# Nanobody design review: a MerR family transcriptional regulator

The target is a MerR family transcriptional regulator from Bacteroidota, possibly a single domain of it.

Target sequence: MSTTYIKITDFCGSHGIETTYVERLQDYGLISLHDREFIQHEELPRVEKIIRLNREMDINFEGIDVILNLLERIEKLDTDVQKLRNRLNLYE

Starting nanobody (both chains are numbered sequentially, with no antibody scheme): QVQLQESGGGLVQAGGSLRLSCAASGSSSIPYYMGWYRQAPGKQRELVAHSSIGGITIYADSVKGRFTISRDNAKNTVYLQMNSLKPEDTAVYYCNALQQVSVSETYNYWGQGTQVTVSS

The predicted pose of the binder on its target:
Amino acid sequence: MSTTYIKITDFCGSHGIETTYVERLQDYGLISLHDREFIQHEELPRVEKIIRLNREMDINFEGIDVILNLLERIEKLDTDVQKLRNRLNLYE
Amino acid sequence: QVQLQESGGGLVQAGGSLRLSCAASGSSSIPYYMGWYRQAPGKQRELVAHSSIGGITIYADSVKGRFTISRDNAKNTVYLQMNSLKPEDTAVYYCNALQQVSVSETYNYWGQGTQVTVSS
Repeated sequence: MSTTYIKITDFCGSHGIETTYVERLQDYGLISLHDREFIQHEELPRVEKIIRLNREMDINFEGIDVILNLLERIEKLDTDVQKLRNRLNLYE
Repeated sequence: QVQLQESGGGLVQAGGSLRLSCAASGSSSIPYYMGWYRQAPGKQRELVAHSSIGGITIYADSVKGRFTISRDNAKNTVYLQMNSLKPEDTAVYYCNALQQVSVSETYNYWGQGTQVTVSS
């Protein structure tokens, strides 16, 4: 059940973009496609975020890569802070 | 976690209409993408329609122009209006919710499904 796919043709048709655009995202390494034809449906929010950053906010692929890496670092730091706060609560 | 409850399925004549509903319950402040997939006997589960919080919708080519997805964020409910139904639309329709909890991690929730049967 967790390996459900969305055809890139359906995705692209709905978003008004060319399938070659989504293929370029994969070729750059920003997204992963199954058999170059499918988006794993769990990836949908990430793929849509990347498209919004590129097409609506005019950020190039290099900038998007930096943004995603920085977001991962922020999330890691948030997790570390929560772990430290939990450990302090044990000693209160 | 999140539980999804579908309703609105049933038997309908070709050319008819049905409206499916899916209510999400459970505690979470993180927004989610909600949508509909369907599975006919002997076939893989396939996309019908998917909506994001930002209003972007994705439709399978086979349902464009006939089906409309909408959502009520206040009720955490997604709807599928199915018009001009055809026998090939006969399937179990599943509600899906995707919740992106981090840049790299997405939680995936499925409903139990509701049967839609379209008779010729």

All structures and binding outcomes here are computed predictions, and none has been checked by experiment.

## CDR3 against the His41–Lys49 stretch

For predicted binding to the target, N96D+L98F is severely detrimental. In the starting design, the first baseline, CDR3 residue Asn96 only grazes target His41, while Leu98 packs against target His41, Glu42 and Pro45. The variant has no reliable pose. A rigid ring may fit poorly here, or the new acid may be unwelcome, but the step cannot separate the two.

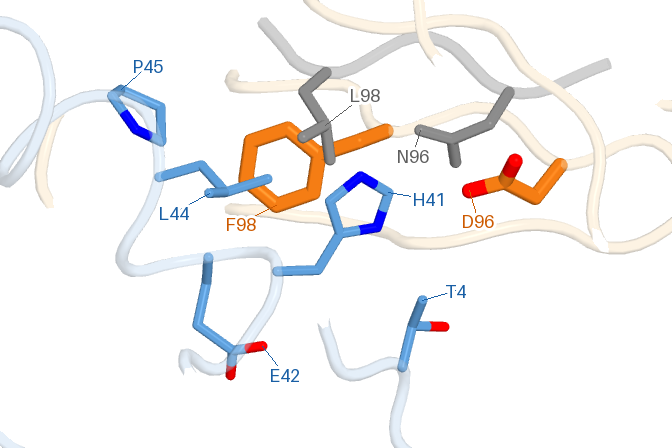
Binder changes N96D+L98F near target His41, Glu42 and Pro45, with old side chains in gray, new ones in orange and target residues in blue. Throughout, dashed lines are the polar contacts of just the one model drawn; only those that persist from model to model count as bonds in the text.

Under L98G+S102I, predicted affinity drops steeply, and the model cannot place the binder with confidence. Glycine removes the side chain that Leu98 lays across target His41, Glu42 and Pro45, and it makes the backbone more flexible. That is a plausible cause, though replacing CDR3 Ser102, which only brushes target Glu75, may contribute.

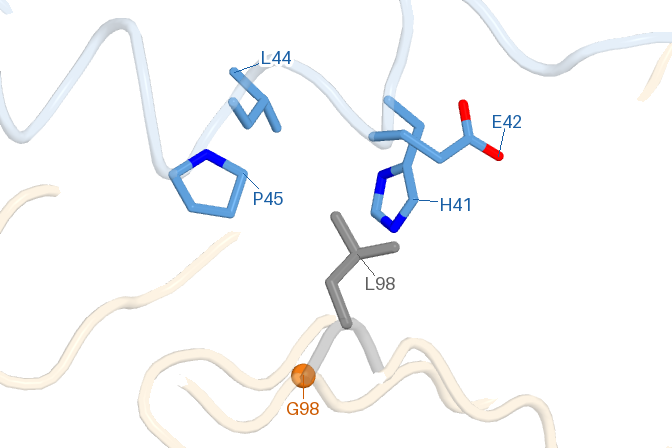
Binder change L98G with target His41, Glu42, Leu44 and Pro45.

Judged against the baseline, Q100E confers improved predicted binding. Gln100 in CDR3 packs against target Pro45, and glutamate keeps that contact while adding a salt bridge to target Lys49. The two side chains are nearly the same shape, so the negative charge is the likely source of the gain. Glu100 joins the baseline.

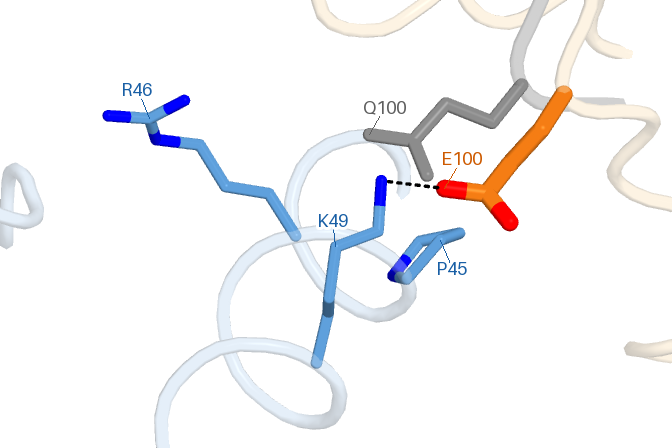
Binder change Q100E with target Pro45, Arg46 and Lys49.

E100R is worth a look, because it badly impairs predicted binding. The salt bridge and the Pro45 packing disappear, and the arginine puts a positive charge close to target Lys49, where repulsion is expected. Framework Trp110 gains contact with target Thr4, which does not compensate. The baseline keeps Glu100.

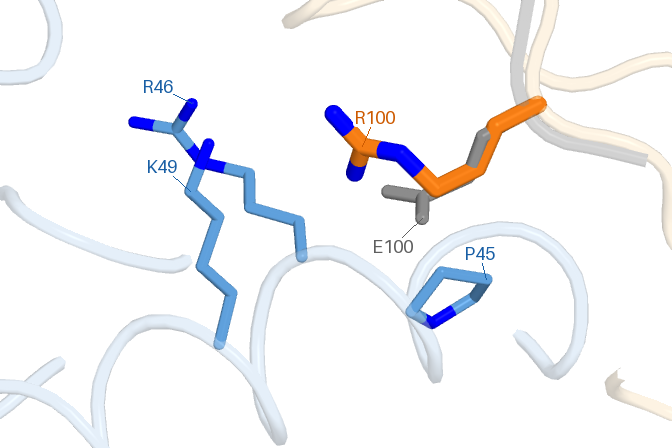
Binder change E100R with target Pro45, Arg46 and Lys49.

Should the binder carry T106V, its affinity is predicted to rise. Thr106 in CDR3 sits at the edge of target Glu42 and Pro45, whereas valine, with a methyl in place of the hydroxyl, packs against the nonpolar Pro45 ring. Elsewhere, binder Ser52 gains a hydrogen bond to target Glu48, binder Tyr37 and Trp110 meet target Ile6 and Thr4 respectively, and binder Ile58 leaves target Leu44. The benefit may therefore be partly indirect. Val106 is carried forward.

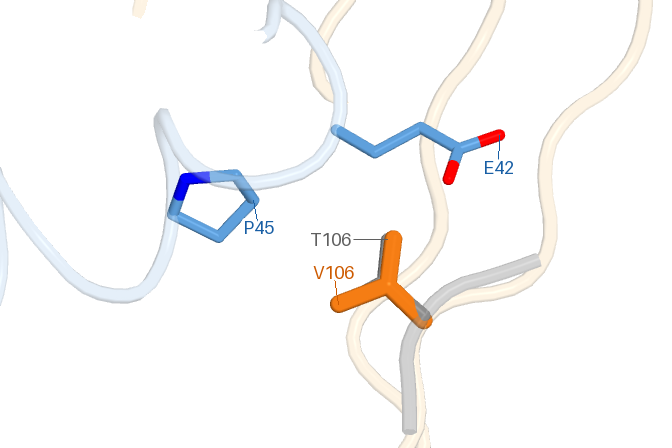
Binder change T106V with target Glu42 and Pro45.

For binding to the target, E100Y is computed to be strongly detrimental. No dependable pose emerges. Tyrosine could in principle rest on target Pro45, but it is bulkier than glutamate and lacks the charge that pairs with target Lys49.

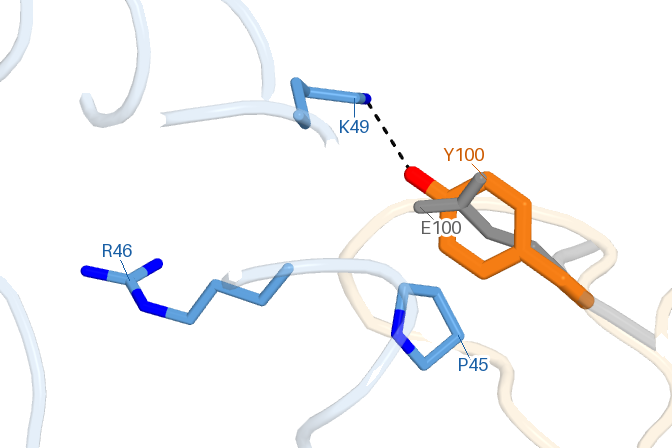
Binder change E100Y with target Pro45, Arg46 and Lys49.

## CDR2 and CDR3 across the target's helices

Under Y59N+V106P, expected affinity falls sharply, and the binder's placement becomes uncertain. In the baseline, CDR2 residue Tyr59 has only glancing contact with target Asp10 and Ser14, while Val106 packs on target Pro45. Proline restricts the backbone and could reshape CDR3, though the loss of the tyrosine may also matter.

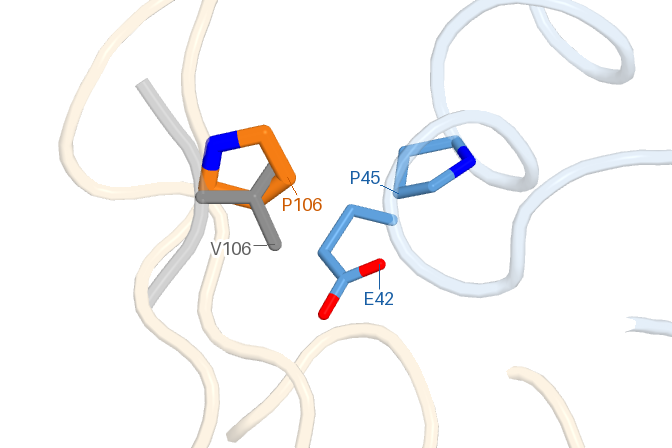
Binder change V106P with target Glu42 and Pro45.

Judged against the baseline, Y59T+V106Y confers greatly diminished predicted binding. Locally, both look acceptable: Thr59 makes a backbone hydrogen bond to target Ser14, and Tyr106 still packs on target Pro45. Binder Ile58 also regains target Leu44. However, binder Glu100 loses its salt bridge to Lys49, Leu98 loses target Glu42 and Tyr37 loses target Ile6. The pair appears to disturb contacts well beyond the changed residues.

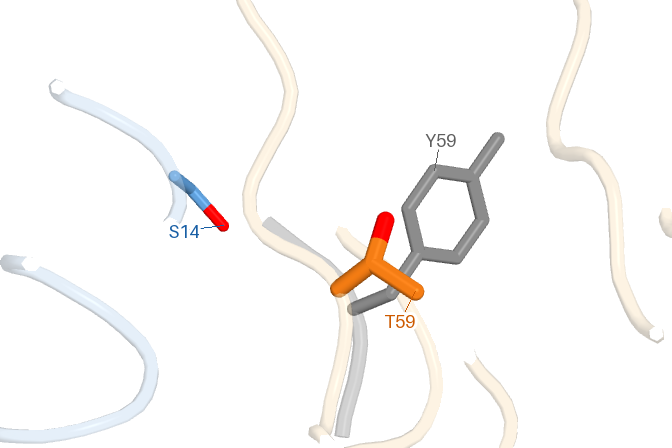
Binder change Y59T with target Ser14.

N96T+S104A is worth a look, because it impairs modelled binding. In CDR3, Asn96 now has a hydrogen bond to target His41, which threonine preserves while adding packing. Ala104 rests against target Glu72 but cannot make the hydrogen bond from Ser104 to target Glu75. Binder Tyr37 gives up target Ile6 and gains a hydrogen bond to His41, and Ile58 gains target His15 and Leu44. The missing hydroxyl beside an acidic patch may outweigh these gains, although neither change is tested alone.

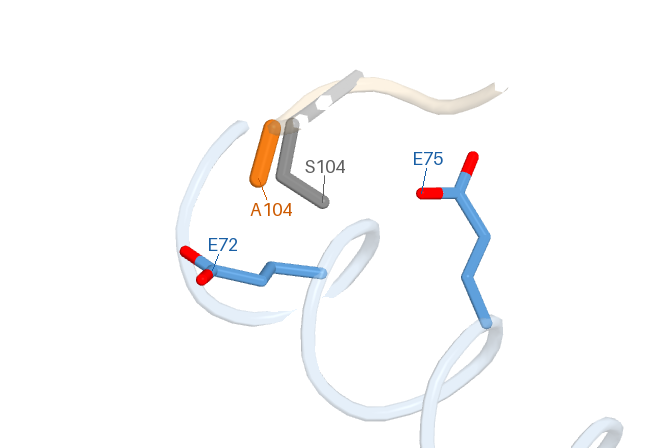
Binder change S104A with target Glu72 and Glu75.

Should the binder carry Y59K+E100L, its predicted affinity will fall a long way. The model finds no convincing arrangement for the complex. Leucine cannot replace the Glu100 salt bridge to target Lys49, and any benefit from a lysine near target Asp10 fails to rescue the pair.

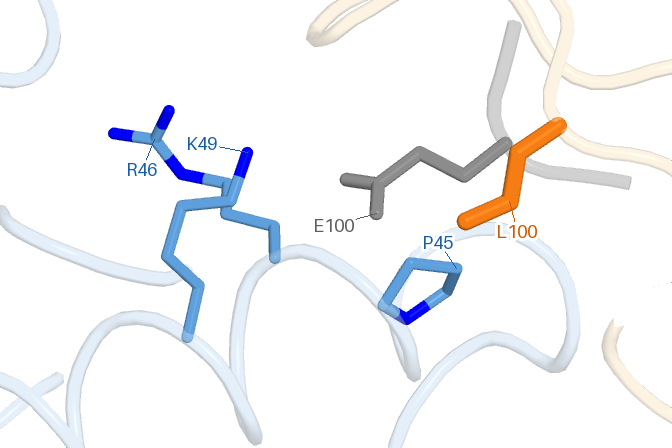
Binder change E100L with target Pro45, Arg46 and Lys49.

For predicted binding, I58F+E100I is heavily detrimental, again leaving the pose unresolved. Ile58 in CDR2 packs against target Phe11 and Ser14, where a larger ring might be crowded. Since isoleucine at position 100 also removes the charge facing target Lys49, this step says little about Phe58 itself.

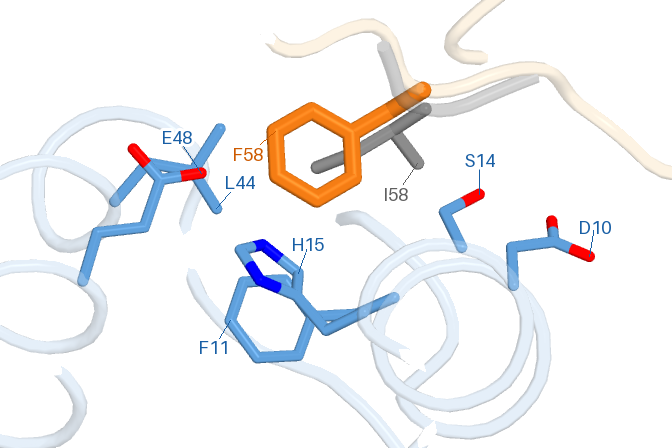
Binder change I58F, laid onto the earlier design's pose, with target Phe11, Ser14, His15 and Leu44.

Under E100M, computed affinity goes down markedly, with no trustworthy pose. Methionine is flexible and fairly close to glutamate in length, so bulk is a weaker explanation than it is for tyrosine. Together with the other variants at this position, it suggests that covering target Pro45 with a hydrophobic group cannot substitute for a polar partner to Lys49, preferably an acid.

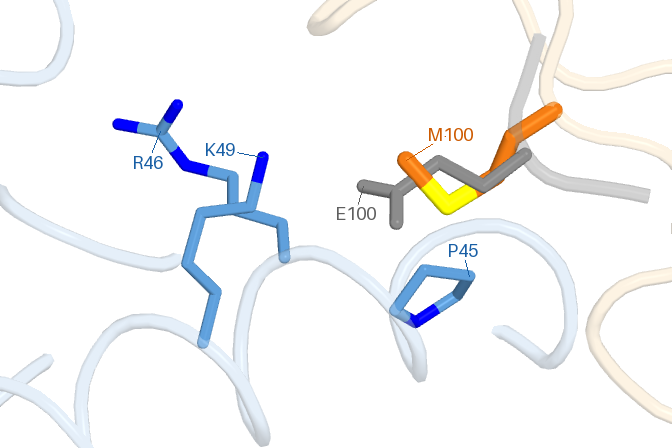
Binder change E100M with target Pro45, Arg46 and Lys49.

## The loops around Glu48 and Glu75

Judged against the baseline, Y33R confers far weaker predicted binding. Tyr33 in CDR1 packs against target Pro45, and with arginine the binder has no well-defined placement. Target Glu48 might seem to invite a positive charge, but target Arg52 is also nearby, and a flexible arginine is probably a poor substitute for a flat ring against proline.

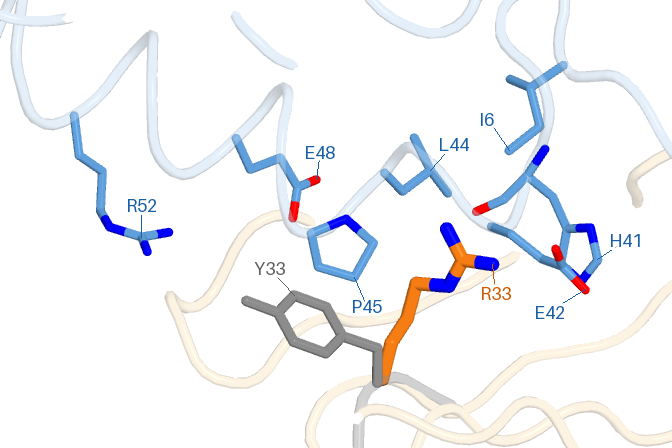
Binder change Y33R, laid onto the earlier design's pose, with target Leu44, Pro45, Glu48 and Arg52.

S52N+V103H is worth a look, because it greatly impairs predicted binding. Asn52 in CDR2 retains the serine's hydrogen bond to target Glu48. In CDR3, Val103 packs against target Leu71, Glu72 and Glu75 and makes a backbone hydrogen bond to Glu75. Histidine keeps only the Leu71 packing, and its backbone hydrogen bond goes to target Lys49 instead. This suggests a displaced loop tip, though a cost from Asn52 cannot be excluded.

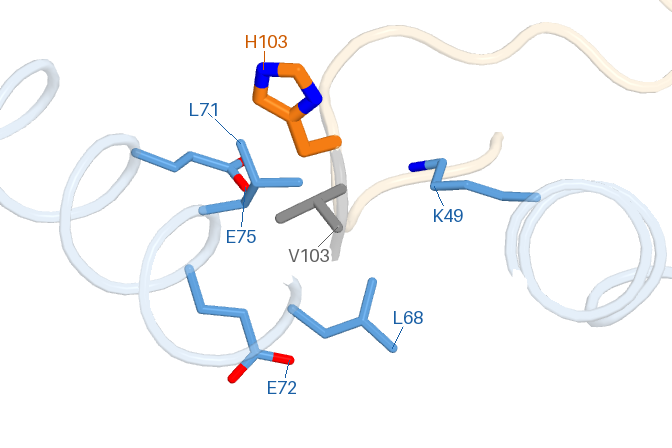
Binder change V103H with target Lys49, Leu71, Glu72 and Glu75.

## The surface around His41 and Pro45

Should the binder carry V106T+N108S, its affinity is expected to rise. The restored Thr106 now packs on target Pro45. Also in CDR3, Asn108 hydrogen-bonds to target His41 and Glu42, whereas serine keeps only the His41 bond and packs against both. Binder Tyr33 and Ile58 gain target Leu44, and framework Arg45 gains target Thr4. Binder Tyr37 and Leu47 let go of target Ile6, and Leu98 leaves Glu42.

Both changes enter the baseline. It now differs from the earlier Q100E design, which it also outranks, only by N108S, so that gain belongs to the serine. The shorter side chain may let the binder settle more closely.

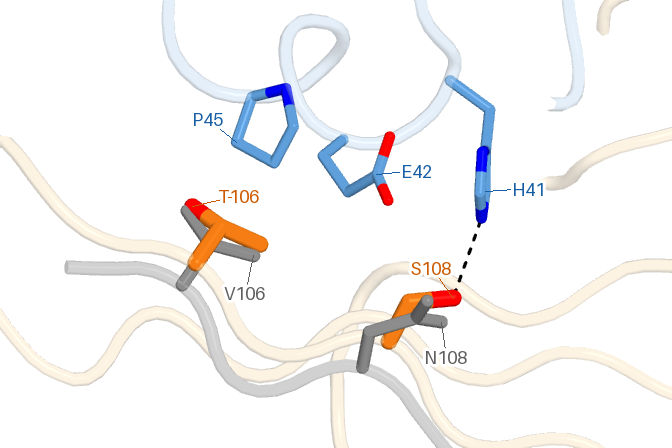
Binder changes V106T+N108S with target His41, Glu42 and Pro45.

For modelled binding to the target, T106P is strongly detrimental. Where threonine packs on target Pro45, proline only skims it and Glu42. Binder Tyr33 loses target Leu44, Ser108 loses its packing on His41, and framework Asp61 ends up near the like-charged target Asp10. Binder Tyr37 and Leu47 return to target Ile6, without offsetting the damage. A constrained CDR3 backbone probably shifts the whole fit, consistent with the earlier step containing Pro106.

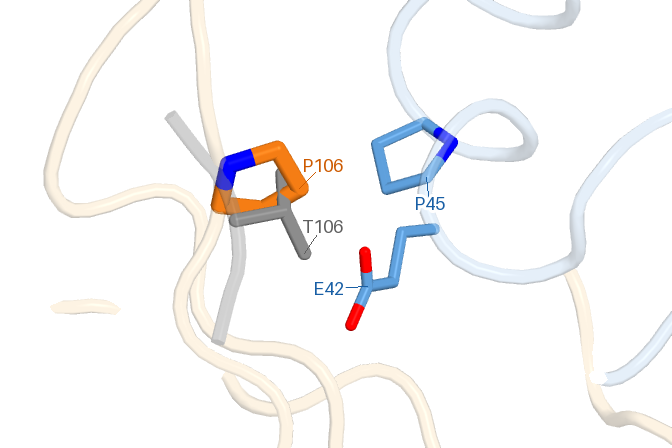
Binder change T106P with target Glu42 and Pro45.

Under Y33R, applied to the current baseline, predicted affinity plunges and no credible pose is found. Here Tyr33 packs against target Leu44 and Pro45 and hydrogen-bonds to target Glu48. Arginine fares badly in both backgrounds, which suggests that this site values the ring more than a possible charge pair.

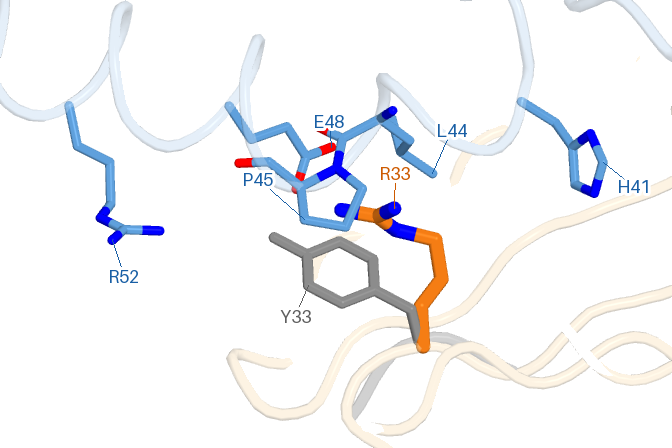
Binder change Y33R, laid onto the earlier design's pose, with target His41, Leu44, Pro45, Glu48 and Arg52.

## The whole interface

The best design is the starting nanobody with Q100E+N108S. It is predicted to bind far better than the start, although confidence in its modelled interface is only moderate.

Final sequence: QVQLQESGGGLVQAGGSLRLSCAASGSSSIPYYMGWYRQAPGKQRELVAHSSIGGITIYADSVKGRFTISRDNAKNTVYLQMNSLKPEDTAVYYCNALQEVSVSETYSYWGQGTQVTVSS

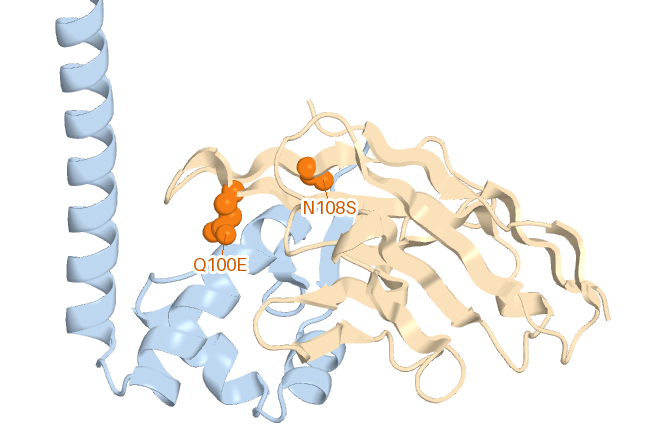
The final complex, with the target in pale blue, the binder in pale orange and side chains that differ from the start as orange spheres.

The predictions favor a binder centered on the target's His41–Lys49 stretch. The clearest preferences are glutamate at binder position 100, facing target Lys49, tyrosine at 33, covering target Leu44 and Pro45 and reaching Glu48, and a small serine at 108 beside target His41. Position 106 suits a compact, branched side chain against Pro45. Valine beats threonine alongside Asn108 but is untested with Ser108.

Paired changes give weaker support for keeping binder Leu98 on the same stretch, Val103 and Ser104 by the target's Leu71–Glu75 patch, and Ile58 and Tyr59 by target Ser14. Framework Tyr37, Arg45 and Trp110 contact the target's N-terminal end, but are never varied.

The predictions argue against positive, aromatic or hydrophobic residues at position 100, arginine at 33 and proline at 106. They also discourage accepting a new local contact at the expense of the Lys49 salt bridge or the hold on Glu75.